User: The target is an N-acetyltransferase from Cellvibrionaceae: MNDMIVNLYHTPSQSIAQEKQAALKKQKIYIQRALPIDKQSICEFVRSHFFSICPGWEDECATSLYRQPTSCFVAIHNREVIGFACYDGSAKGVIGPIGVAEPFRKQYIATVLLHHCLTAMKMEGYAYAVITCAFSTEFYQRTCNAHLLPVPEKTPDIYQRLIHNNPSAPPSHSALIK

The starting design is a 64-residue minibinder: MSRRDRRLFRDLLRILAFLVDRYFYYARVTGQSPESFNVDEIIDVFKKLLEEDGADFDAFFRRR

Backbone model:
Amino acid sequence: MNDMIVNLYHTPSQSIAQEKQAALKKQKIYIQRALPIDKQSICEFVRSHFFSICPGWEDECATSLYRQPTSCFVAIHNREVIGFACYDGSAKGVIGPIGVAEPFRKQYIATVLLHHCLTAMKMEGYAYAVITCAFSTEFYQRTCNAHLLPVPEKTPDIYQRLIHNNPSAPPSHSALIK
Amino acid sequence: MSRRDRRLFRDLLRILAFLVDRYFYYARVTGQSPESFNVDEIIDVFKKLLEEDGADFDAFFRRR
Repeated sequence: MNDMIVNLYHTPSQSIAQEKQAALKKQKIYIQRALPIDKQSICEFVRSHFFSICPGWEDECATSLYRQPTSCFVAIHNREVIGFACYDGSAKGVIGPIGVAEPFRKQYIATVLLHHCLTAMKMEGYAYAVITCAFSTEFYQRTCNAHLLPVPEKTPDIYQRLIHNNPSAPPSHSALIK
Repeated sequence: MSRRDRRLFRDLLRILAFLVDRYFYYARVTGQSPESFNVDEIIDVFKKLLEEDGADFDAFFRRR
């Protein structure tokens, strides 16, 4: 587990993110702040693509979608969600989760999504942002000059949740009879 | 101290509280010791961040 902190006043120039976004637009991939009315579709995208890896991401994304304005950005292709990024979802001032559908990876979509989140957080008055449980410290170091935080080495999954996340199998027909 | 500098410091205090809650709550729920949690190391990172913004961490604690 790696936690990181971003200095929102000392991030790479937005001109690089703007250039990458323009290239995505030519491929008809649009980056936009999520609308509350799209919450169910966005949450279904997160669950269907990332549940097996990160089962808590849907809940954190849903939290970001209840805010006004939402603290979630989406990548859209052919009127479907292909990527997302959140802030203020797991806690105030925390970036993440961020994810892109596998067929659309390695096109700087996560980079542009992250820069939208950083810009929004800076405009809302945050000076610093935290990244918890970073899977790729290199990505955040390169993309937003993130700094490693000293964290305890032993962080079991149950610490991230108060309640054990053990999805039960659906009850059988005999269980429904009482 | 400038309004910007107070905001920078206040944000870092919020983050410190978040990290303390995250790691001490972790130890409580799991029955593990938080011995490896070192506030001084976090403060060193915060000093570096303030330096990047042209602010002095120690000025927040200096008294006359």

How does it sit?

Advisor: Two helices lie against the target. In helix 1, L8, L12, I15 and F18 cover a largely nonpolar strip including target I5, Y128 and V130, while R22 forms a salt bridge with target D3. Helix 2 adds F46 and L49 against target I5, with E52 and D53 hydrogen-bonding to target N7. All structures and binding effects here are computed and would need testing by experiment.

User: What does A27G/E52R do to affinity?

Advisor: It reduces predicted affinity. R52 keeps the hydrogen bond to target H147 but loses N7 and H10, and the pose shifts. Position 27 makes no steady contact, though glycine may loosen helix 1, so either mutation could be responsible.

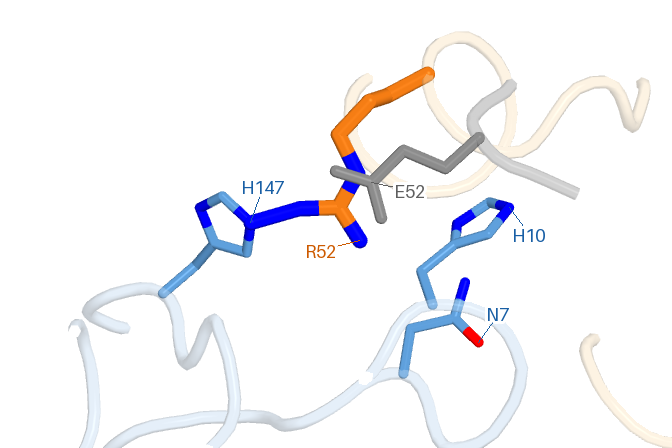
E52R beside target N7, H10 and H147, with the old side chain gray, the new one orange and target residues blue. Only one of the repeated predictions is pictured each time, with dashes for its possible hydrogen bonds; the text counts only contacts that most of the models share.

User: Is L12Y/L49T stronger, weaker or unchanged?

Advisor: Much weaker in the prediction, with no reliable pose. Both leucines lie against target Y128, and L49 also meets I5 and H147. Tyrosine may crowd this patch, or the smaller, polar threonine may leave it underfilled.

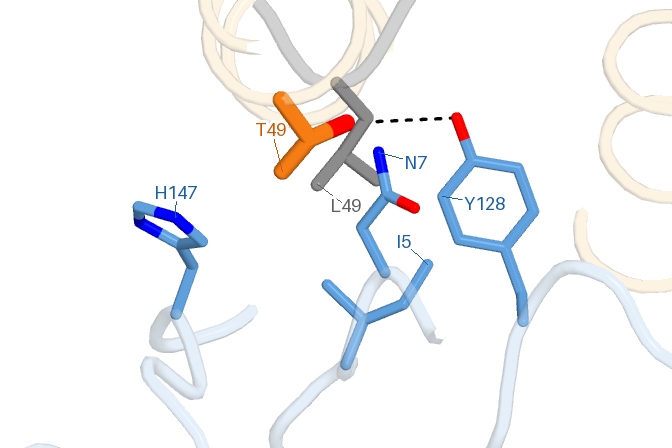
L49T with target I5, N7, Y128 and H147.

User: Does Y25F/Y26M bind less well than the reference?

Advisor: No, it is predicted to bind about as well. F25 keeps target L162 but loses Y159. M26 gives up tyrosine's hydrogen bond to the target K154 backbone and rests against P156 and Q160. That bond seems dispensable, or compensated here. The starting design remains the reference.

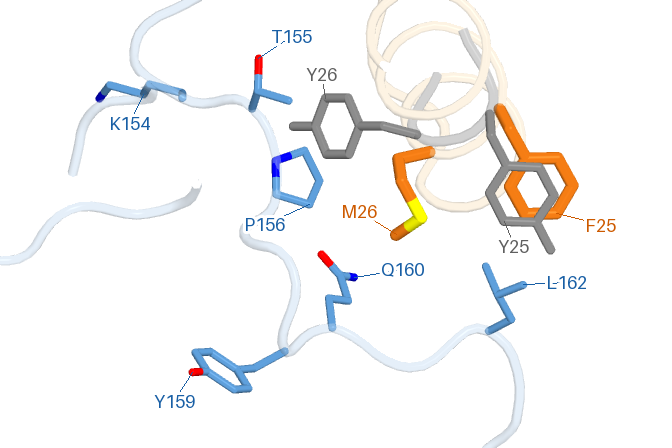
Y25F/Y26M with target K154, P156, Y159, Q160 and L162.

User: Is F18I/A27W a stronger binder or a weaker one?

Advisor: A weaker one, as modelled. F18 fits against target A91, V94 and T132, whereas I18 only grazes A91 and K92. W27 finds no steady partner. Losing the ring's reach is a plausible cause, though it is not isolated.

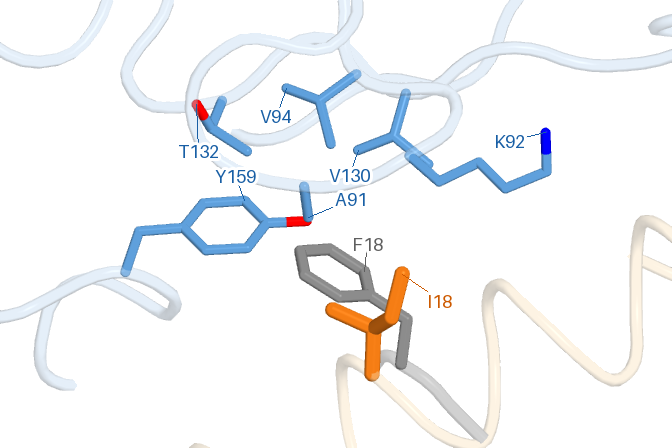
F18I with target A91, K92, V94 and T132.

User: Where does E52H/D53S land relative to the reference?

Advisor: Far below it, with no dependable predicted pose. Besides bonding to target N7, E52 bonds to H147 and D53 to Y128. Histidine and short serine may be unable to rebuild that network.

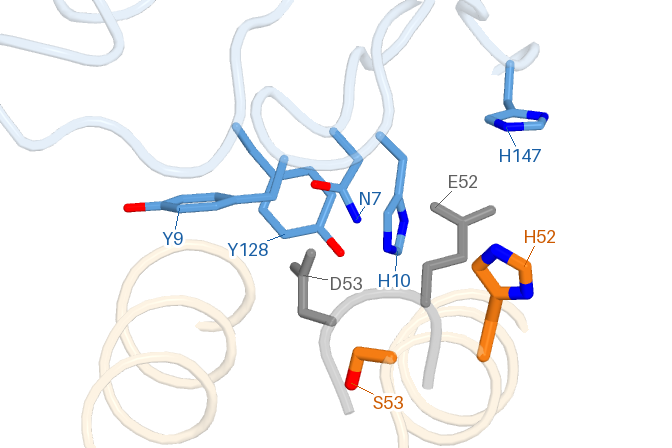
E52H/D53S with target N7, Y128 and H147.

User: What does Y26H do to affinity?

Advisor: It raises predicted affinity, and this mutant becomes the reference. Tyrosine lies along target K154, T155 and P156, while histidine instead hydrogen-bonds to the I158 backbone. A smaller polar ring may suit this loop better.

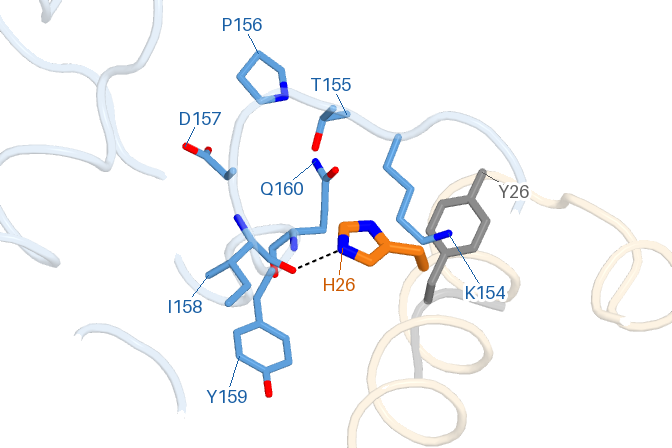
Y26H beside the target loop from K154 to Q160.

User: Sort L8Q/T30F: stronger, weaker or no change?

Advisor: Stronger, by prediction, so both mutations join Y26H in the reference. Q8 keeps leucine's contact with target Y128, adds a hydrogen bond to it and reaches Y9. T30 has no steady partner, but F30 lies against target P156, Q160, R161 and L162. Either gain might outweigh the hydrogen bonds lost to target H147 and Y128.

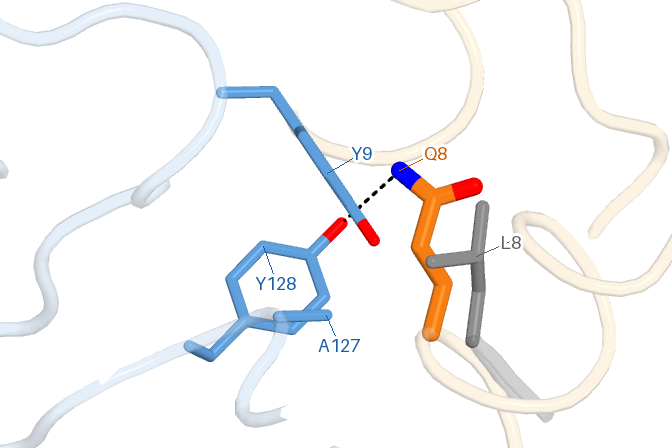
L8Q with target Y9, A127 and Y128.

User: Does reverting with H26Y weaken binding?

Advisor: Yes, predicted binding is much weaker. In this reference, H26 rests on target L162. Tyrosine instead meets P156 and I158 and bonds to the D157 and I158 backbone, while binder V29 loses L162. The new bonds do not explain the drop, but the larger ring may force a less favorable loop arrangement.

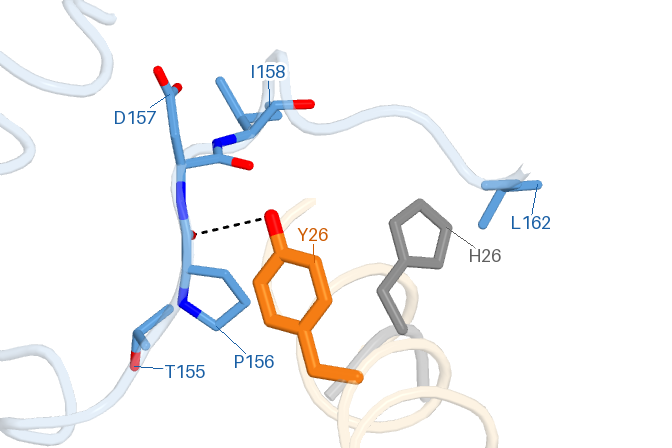
H26Y with target P156, D157, I158 and L162.

User: Which describes F46W better, stronger or weaker?

Advisor: Far weaker, as computed. W46 keeps target I5 and adds L149, but binder I15 loses I5, and F18 loses target A91 and V94. The bulkier ring may push helix 1 out of its seat.

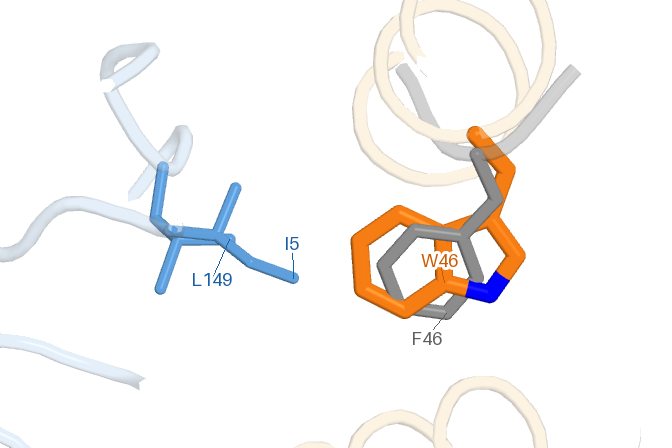
F46W with target I5 and L149.

User: Where does R22F/S36T land?

Advisor: Below the reference in predicted binding. F22 trades the salt bridge to target D3 and contacts with T132 and Y159 for P156, D157 and I158. Position 36 only brushes target P152 either way, so the lost charge pair is the likelier, though unproven, cause.

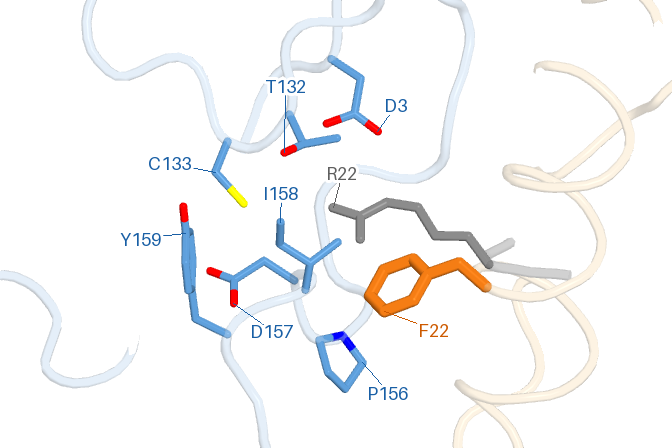
R22F with target D3, T132, P156, D157, I158 and Y159.

User: What does Q32M do to affinity?

Advisor: It leaves predicted affinity about the same, and Q32 stays. In the binder's loop, glutamine touches target T155, while methionine just skims K154. This edge contact seems to matter little.

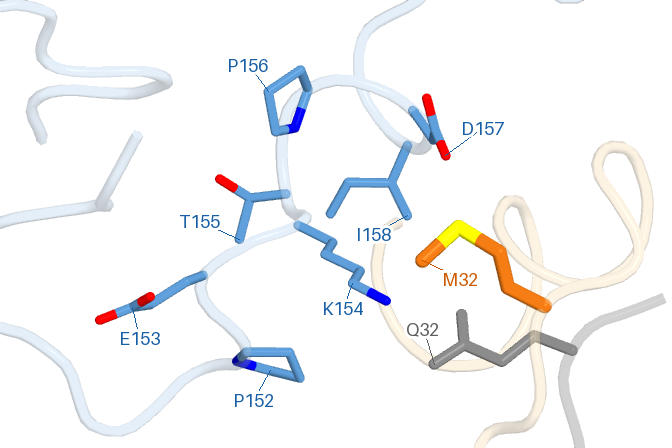
Q32M with target K154 and T155.

User: Is I15M stronger, weaker or unchanged?

Advisor: Much weaker, according to the prediction. M15 keeps target I5 and V130 and adds Y128 and A129, while binder R4 and Q8 lose target Y9. Compact, branched isoleucine may fit these strands better than a long, flexible chain, even one that touches more.

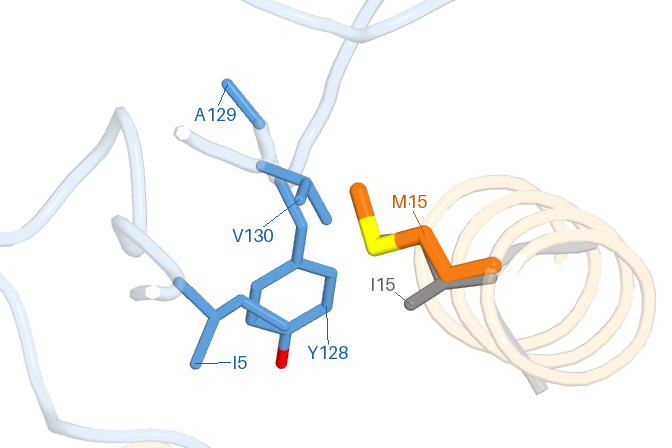
I15M with target I5, Y128, A129 and V130.

User: Does L50Q bind less well than the reference?

Advisor: Yes, less well as modelled. L50 hardly reaches target Y128. Q50 hydrogen-bonds to it, but binder Q8 loses its own bond to that tyrosine. The glutamines may compete, and removing leucine could also weaken the binder's own packing.

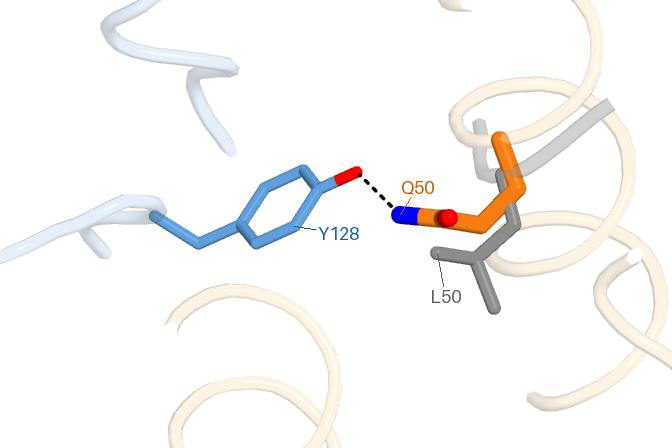
L50Q with target Y128.

User: Is R4K/F46S a stronger binder or a weaker one?

Advisor: A far weaker one in the prediction, which settles on no trustworthy pose. R4 lies against target Y9, and F46 against I5. Lysine keeps the charge, whereas serine removes a large nonpolar ring and is the more likely culprit, although the pair cannot be separated.

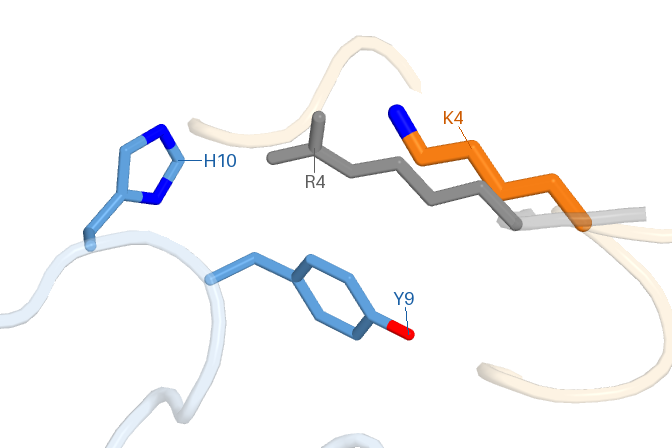
R4K with target Y9 and H10.

User: Where does K48E/D53N land?

Advisor: Above the reference in predicted binding, so both mutations are kept. D53 hydrogen-bonds to target N7 and H10, while N53 bonds to N7 and Y128 and rests against Y9. An amide can donate as well as accept hydrogen bonds, which may suit this cluster. E48 only grazes target H147, but its charge reversal could contribute too.

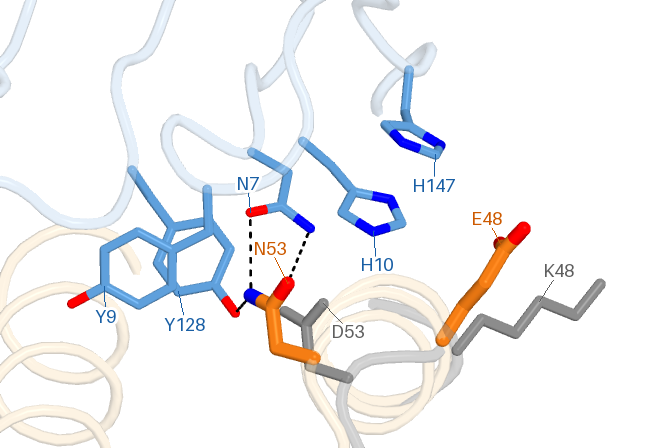
K48E/D53N with target N7, Y9, H10, Y128 and H147.

User: Which design is best overall?

Advisor: The one carrying L8Q/Y26H/T30F/K48E/D53N, which has a confidently modelled interface and is predicted to bind far better than the start: MSRRDRRQFRDLLRILAFLVDRYFYHARVFGQSPESFNVDEIIDVFKELLEENGADFDAFFRRR

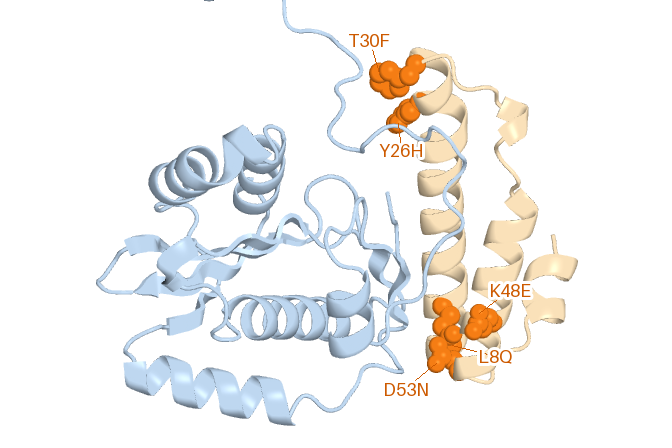
The final complex, with the target pale blue, the binder pale orange and side chains that differ from the start as orange spheres.

User: What does this target want from a binder?

Advisor: The predictions favor a closely fitted nonpolar center: binder L12, I15 and L49 around target I5, Y128 and V130, with F18 against A91, V94 and T132. They also favor keeping F46 and L50, which may support that center more than they touch the target.

Around it, the preferred design uses polar partners. Binder D11 bonds to the target A127 and Y128 backbone, R22 pairs with target D3, and Q8, E52 and N53 bond to the target's N7, Y128 and H147 cluster. Near target L162, it has histidine at binder position 26 and an aromatic ring at 30. Of the kept mutations, only Y26H has its benefit isolated.

The predictions argue against methionine at 15, tryptophan at 46, glutamine at 50 and tyrosine at 26. Less certainly, since those mutations come in pairs, they discourage shrinking the nonpolar side chains or removing the charges at 22 and 52. Extra contacts are a poor guide when they displace existing ones.